# Designing a minibinder for a phosphotransferase IIB component

The binder covers a patch of helix and loop on the lichenan-specific phosphotransferase enzyme IIB component from Bacillota. A target helix presents methionine and isoleucine among serines and lysines, and a neighbouring loop presents proline and aromatic side chains. The 91-residue minibinder meets this surface with its first two helices.

Target sequence: MKILLVCSGGMSTSIVVKAVEKKAAELKEDIYVEAVSTTQFEDRVKDFDVVLIAPQVKHRKQYFDEIASKYEVPTGLIEPQAYGPFGGEKIIQQAKKLLKGV

Starting binder sequence: SRRERLLEEFKSELLRIFLKFIDEREDASEDERREIYDLYRDLQQIYDALKDGNHELAEAIMRRAKRRFPKFKEFLEEAEKAFREFLEAVQ

Computed backbone of the complex, before any changes:
């Protein structure tokens, strides 16, 4: 499963990516996660199975939804509590739910 | 720019310290996880203040974090060392 995380950058991005990667390894699941900025998003989205939107860029959700829908890639907004050092499992389960509903 | 490089170096060092701190607490209780989440938000606010050039705000947030999280004193001492090194380097 390939997860595209769209974010504002900064310190939180690395922490969240690490939390997802660590949980994926613990669950022994084949999960790839990549983080991109708003400006990189359109070029990258077609190569992914699901888009997850960081709470810091929630105001751009309509834009991300419109672009992702062109490639039939589902989108979801990550709740603030899950966007941190302990959110890896919640993020993975959210991605699985979005793919299942496709 | 030199400032952007120094800021990236600070971010990288803070990440290294924080990820080590998190790895030591894999079995943290729900209450401790909430405290660590609050610390994490303070670190993000410190970084964002430095990115915006607001060093006074960044220092105020660091002082507040030290008061709010006495149980994380060792981590905060390491983080403050990296913070001070950045402030000295950009002056």
């Amino acid at each position: 499963m390939k997860i595209l995380l769209v974010c504002s950058g900064g310190m939180s991005t690395s922490i969240v990516v690490k939390a997802v990667e660590k949980k994926a390894a613990e669950l022994k699941e084949d999960i790839y996660v990549e983080a991109v900025s708003t400006t990189q998003f359109e070029d990258r989205v077609k190569d992914f199975d699901v888009v997850l939107i960081a709470p810091q860029v929630k105001h751009r959700k309509q834009y991300f939804d419109e672009i992702a829908s062109k490639y039939e890639v589902p989108t979801g907004l990550i709740e603030p509590q899950a966007y941190g050092p302990f959110g890896g499992e919640k993020i993975i389960q959210q991605a699985k739910k979005l793919l299942k509903g496709v | 720019s030199r400032r952007e490089r120094l800021l990236e170096e600070f971010k990288s060092e803070l990440l290294r310290i924080f990820l080590k701190f998190i790895d030591e607490r894999e079995d943290a209780s729900e209450d401790e996880r909430r405290e660590i989440y609050d610390l994490y938000r303070d670190l993000q606010q410190i970084y964002d203040a430095l990115k915006d050039g607001n060093h006074e705000l960044a220092e105020a947030i660091m002082r507040r974090a030290k008061r709010r999280f006495p149980k994380f004193k060792e981590f905060l001492e390491e983080a403050e060392k990296a913070f001070r090194e950045f402030l000295e380097a950009v002056q």

All structures and binding outcomes here are computational predictions, with no laboratory measurement behind them. Each design adds binder mutations to the reference, the best design so far, which is initially the starting sequence.

## Design 1

Q: What do K11H in helix 1 and Y40F in helix 2 do together?

A: Predicted binding is reduced, so both are dropped. Binder position 11 shifts from target G10 to M11. The ring at 40 keeps its neighbours but, lacking a hydroxyl, loses its hydrogen bond to the target's Y83 backbone. Either mutation could be responsible.

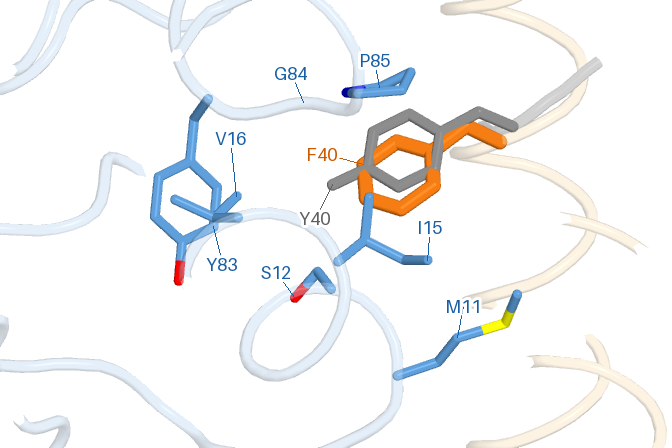
Y40F, with the old side chain gray, the new one orange and target residues, including S12, I15 and Y83, blue. The close-ups each come from a single predicted structure, whose polar contacts are dashed; the text follows the consensus of the predictions, so the two can differ.

## Design 2

Q: Does I22V, in helix 1, matter?

A: Predicted binding is essentially unchanged, and the reference stays. Valine is a carbon smaller than isoleucine but still reaches target P85 and F86.

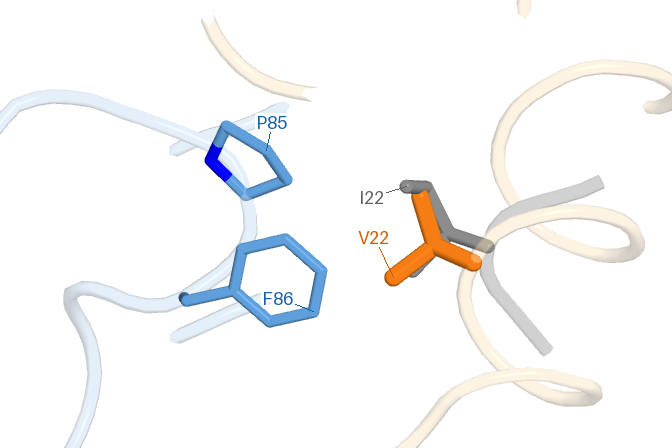
I22V beside target P85 and F86.

## Design 3

Q: How does the loop mutation E26Q fare with R33K and Q44G in helix 2?

A: Predicted binding is improved, making this the reference. E26Q gives up a salt bridge to target K22 but removes a negative charge near target E26. Binder K33 keeps the contact with target F86, while position 44 stays marginal. Binder Y40 gains a hydrogen bond to the target's S12 backbone, and binder K11 one to target S14. No single mutation can be credited.

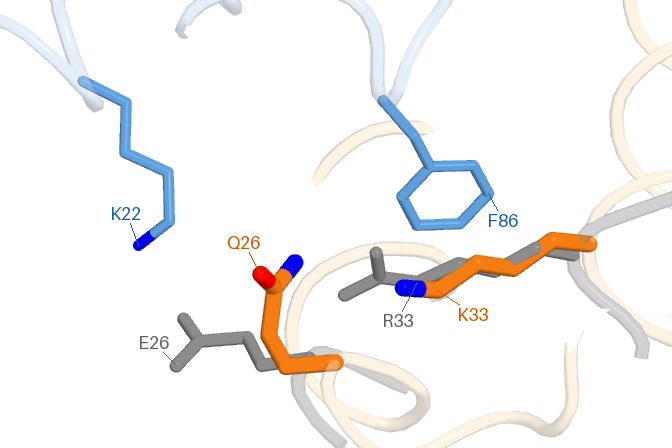
E26Q and R33K with target K22 and F86.

## Design 4

Q: What happens with Y40F alone?

A: It reduces predicted binding and is discarded. The ring still lies among target S12, I15, Y83, G84 and P85, but the hydrogen bonds to the S12 and Y83 backbones vanish. The hydroxyl probably earns its place by satisfying those polar groups.

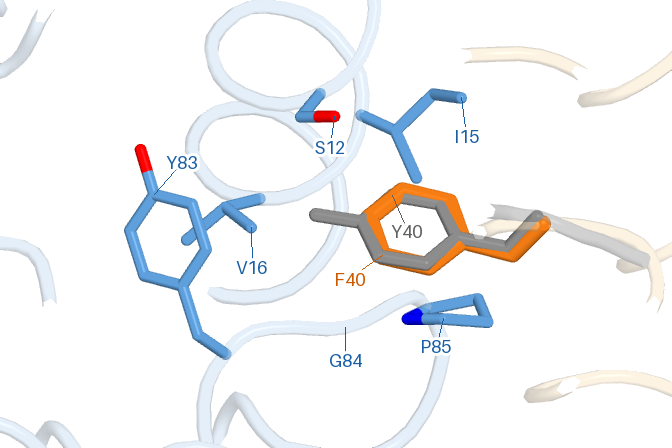
Y40F among target S12, I15, Y83 and P85.

## Design 5

Q: What follows from L15W, L19W and I22V, all in helix 1?

A: Predicted binding is greatly reduced, and the reference stands. Binder W15 keeps target I15 but loses M11 and S14, while W19 spreads from target K18 onto I15, A19 and P85. Since I22V alone is tolerated, the bulky tryptophans are the likelier cause.

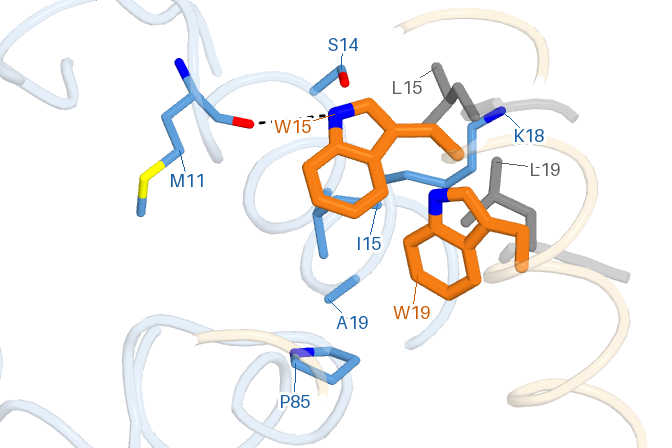
L15W and L19W near target M11, I15 and K18.

## Design 6

Q: What does L19M do in helix 1?

A: It improves predicted binding and is carried forward. Methionine rests against target K18 just as leucine does, so the contacts do not explain the gain. Its flexible, unbranched chain may fit more comfortably.

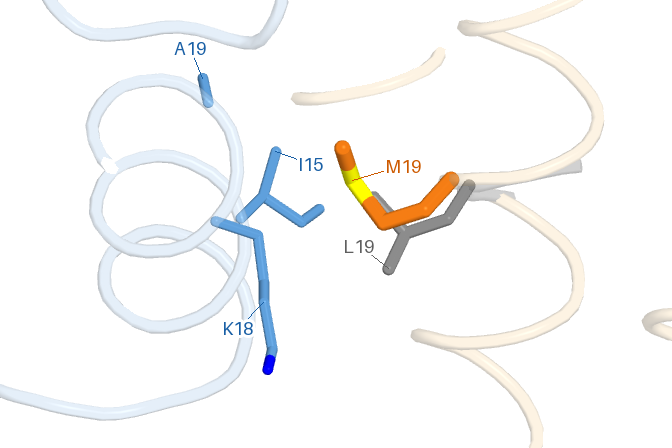
L19M beside target I15, K18 and A19.

## Design 7

Q: What about F18M in helix 1 with K33L and G44N in helix 2?

A: Predicted binding is sharply reduced, and none is kept. The binder cannot be placed reliably, so its new contacts are unknown. In the reference, binder F18 covers target I15 and P85. Losing that ring is a plausible cause, though not an isolated one.

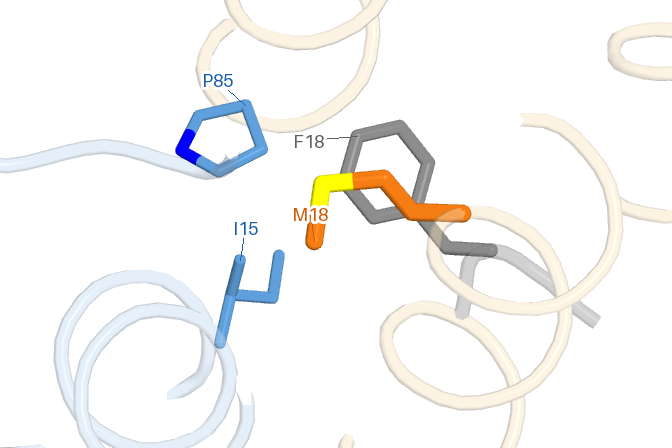
F18M, overlaid on the reference pose, with target I15 and P85.

## Design 8

Q: How do R25N in helix 1 and the adjacent Q26E compare with the reference?

A: They leave predicted binding about unchanged and are not adopted. Position 25 only grazes target F86 either way. The restored glutamate pairs with target K22 but sits near target E26, so attraction and repulsion may cancel.

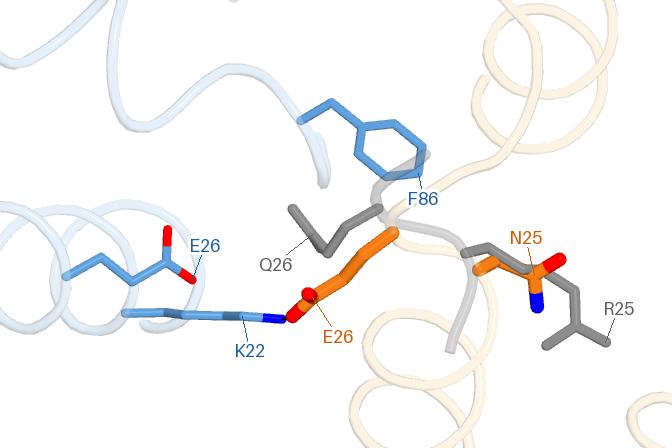
Q26E and R25N with target K22, E26 and F86.

## Design 9

Q: What comes of D23Y in helix 1 and K33W in helix 2?

A: Predicted binding is greatly reduced, so both are rejected. D23Y removes the charge that pairs with target K22, and K33W puts a large ring where lysine meets target F86. No dependable complex emerges to show which matters.

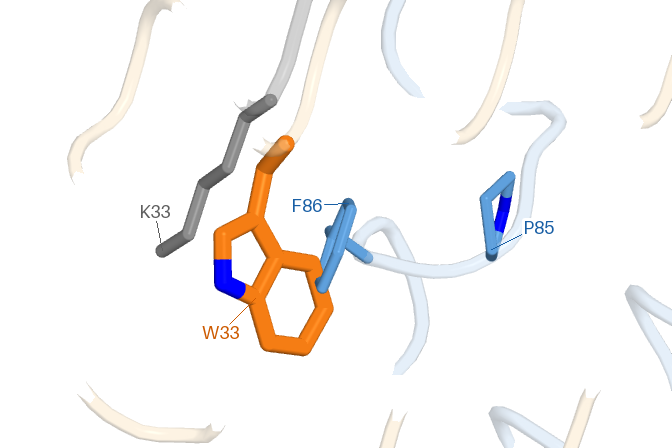
K33W, superimposed on the reference pose, near target P85 and F86.

## Design 10

Q: What is the effect of D23A with E30G and Y37F in helix 2?

A: Predicted binding is roughly unchanged, and the reference remains. D23A loses the salt bridge to target K22, and Y37F loses a hydrogen bond to the target's P80 backbone. Position 30 has no lasting target contact. Both polar links appear dispensable in this combination.

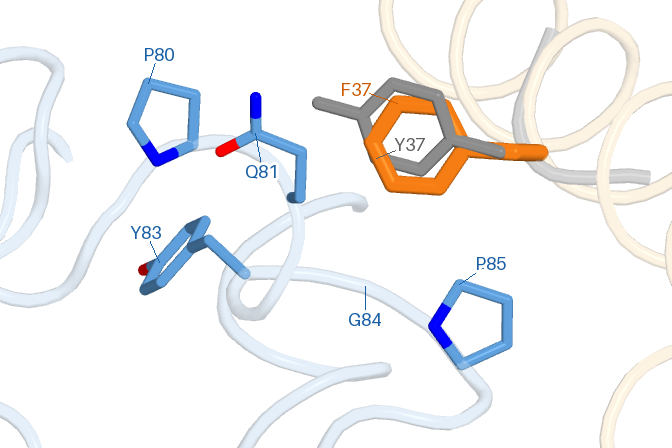
Y37F near target P80, Q81 and G84.

## Design 11

Q: How do K11L and F18W in helix 1 perform with G44N?

A: Predicted binding is strongly reduced, and all are dropped. Binder L11 still meets target M11, and W18 still meets target I15 and P85. Binder N44 gains a hydrogen bond to the target's S12 backbone while Y40 loses its own, suggesting competition, although the larger ring at 18 could also contribute.

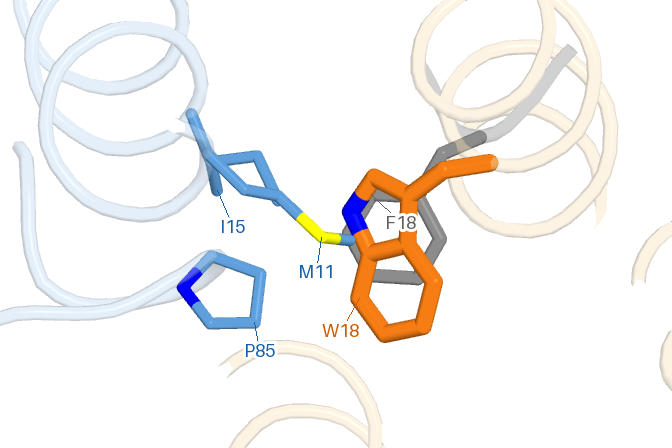
F18W with target M11, I15 and P85.

## Design 12

Q: What happens when K11H and I22V are paired in helix 1?

A: Predicted binding is improved, and this becomes the reference. Histidine keeps the contact with target M11 and adds a hydrogen bond to target S14. Binder V22 stays against target P85 and F86, while binder M19 now also reaches target I15 and K22. Histidine may be the contributor, but it is never tested alone.

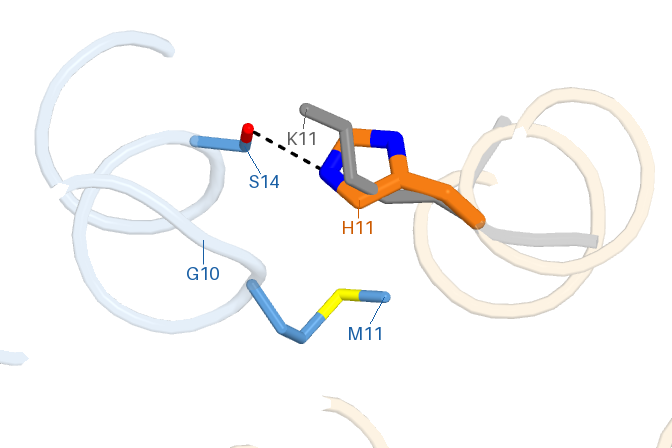
K11H beside target G10, M11 and S14.

## Design 13

Q: Where do M19A in helix 1 and G44R in helix 2 lead?

A: Predicted binding is greatly reduced, so neither is retained. Alanine gives up methionine's contacts with target I15 and K22 and only brushes K18. Arginine hydrogen-bonds to target S12, while binder H11 loses its bond to target S14. Lost packing and added bulk are both plausible causes.

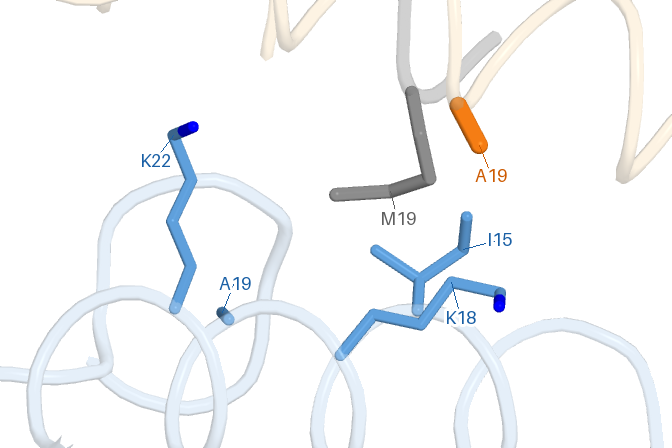
M19A facing target I15, K18, A19 and K22.

## Design 14

Q: What does Y47R do in helix 2?

A: It sharply reduces predicted binding and is set aside. Arginine touches target G10 and M11 as tyrosine does, though binder M19 loses target K22. The contacts explain little, but a charge may be unwelcome against this nonpolar spot.

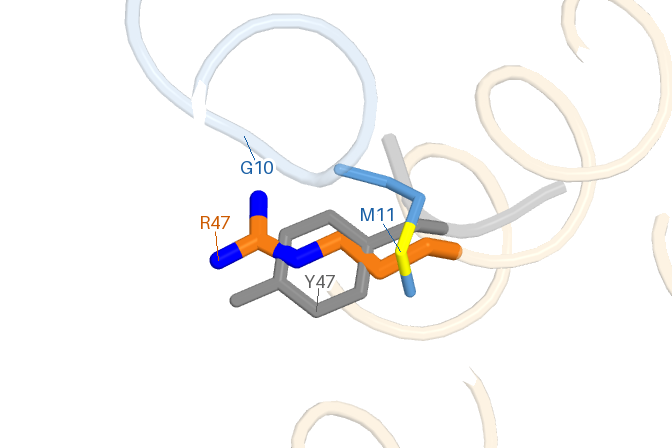
Y47R beside target G10 and M11.

## Design 15

Q: How does helix 2 respond to Y40W?

A: Predicted binding is greatly reduced, so tyrosine stays. Tryptophan keeps the same neighbours and adds target V16, but forfeits the hydrogen bonds to the target's S12 and Y83 backbones. Extra surface apparently cannot replace them.

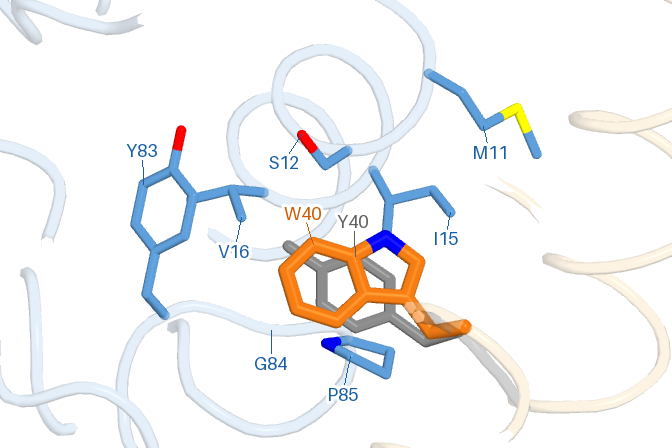
Y40W among target S12, I15, V16 and Y83.

## Design 16

Q: What results from Y37F and Y47N, both in helix 2?

A: Predicted binding is practically unchanged, and the reference holds. Position 37 trades its bond to the target's P80 backbone for contact with G84. Binder N47 keeps target M11 but loses G10. The trouble with Y47R therefore seems to be arginine's charge or length more than the missing ring.

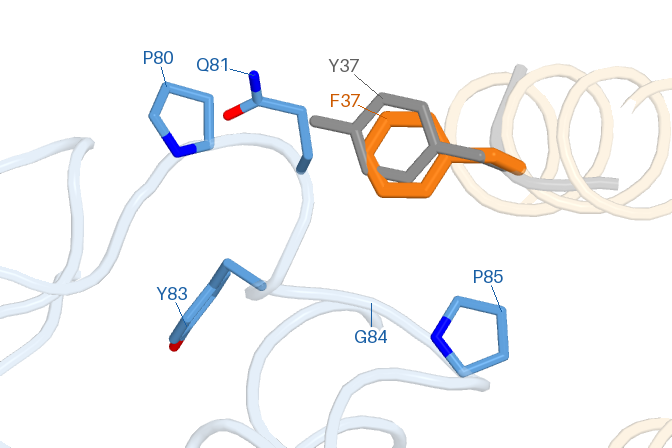
Y37F alongside target P80, G84 and P85.

## Design 17

Q: What does Y40D do?

A: Predicted binding is heavily reduced, and the mutation is discarded. Aspartate retains only target P85, losing tyrosine's other contacts and its backbone hydrogen bonds. It is probably too short to fill the site, and its charge may be costly to bury.

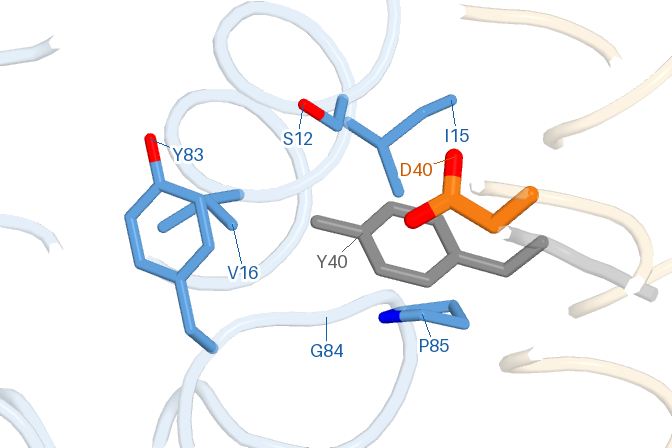
Y40D with target S12, I15, Y83 and P85.

## Design 18

Q: Does L14A, in helix 1, make a difference?

A: Predicted binding is about unchanged, so the reference keeps leucine. Alanine scarcely reaches target M11, which leucine lies against, suggesting that this contact contributes little.

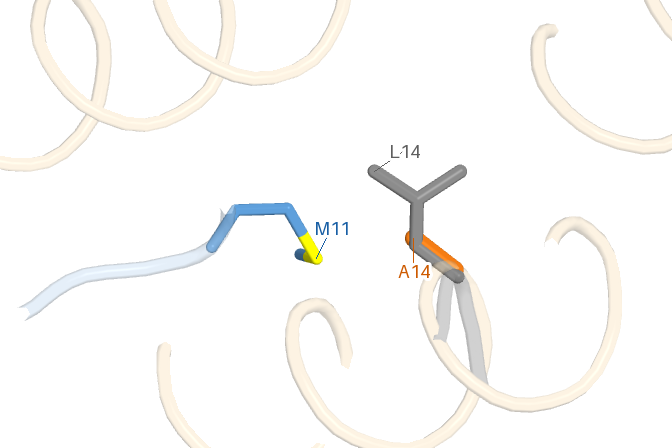
L14A next to target M11.

## What this target wants

The best overall is design 12, carrying K11H, L19M, I22V, E26Q, R33K and Q44G. Its predicted binding is greatly improved over the start, and its interface is modelled with confidence.

Final binder sequence: SRRERLLEEFHSELLRIFMKFVDERQDASEDEKREIYDLYRDLGQIYDALKDGNHELAEAIMRRAKRRFPKFKEFLEEAEKAFREFLEAVQ

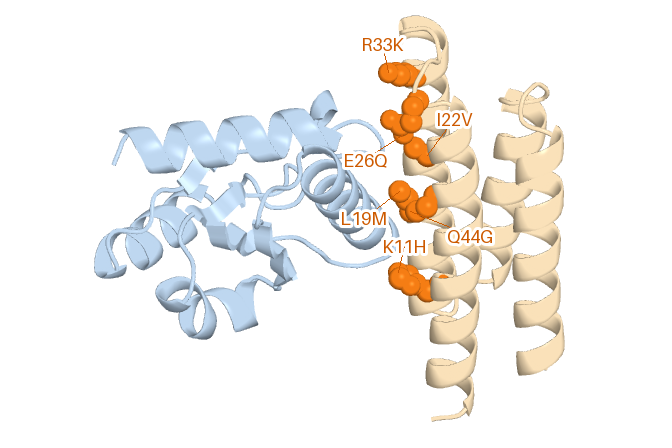
The final complex, with the target pale blue, the binder pale orange and side chains that differ from the start as orange spheres.

The predictions most clearly favor tyrosine at binder position 40, with its ring against target I15 and P85 and its hydroxyl bonded to the target's S12 and Y83 backbones. Phenylalanine, tryptophan and aspartate all fall short.

On helix 1 they favor methionine at 19, lying across target I15, K18 and K22. Combined mutations give less direct support to leucine at 15 and phenylalanine at 18 around target I15, and to histidine at 11 bonding to target S14. Valine or isoleucine at 22 suits target P85 and F86, and binder K33 and I36 also cover F86.

The predictions tolerate alanine at 14 and, in the combinations tried, loss of the polar links from 23 and 37. They disfavor arginine at 47. Tryptophan at 15, 18, 19 or 33, tyrosine at 23, alanine at 19, and asparagine or arginine replacing glycine at 44 also warrant caution, although each appears only alongside other mutations.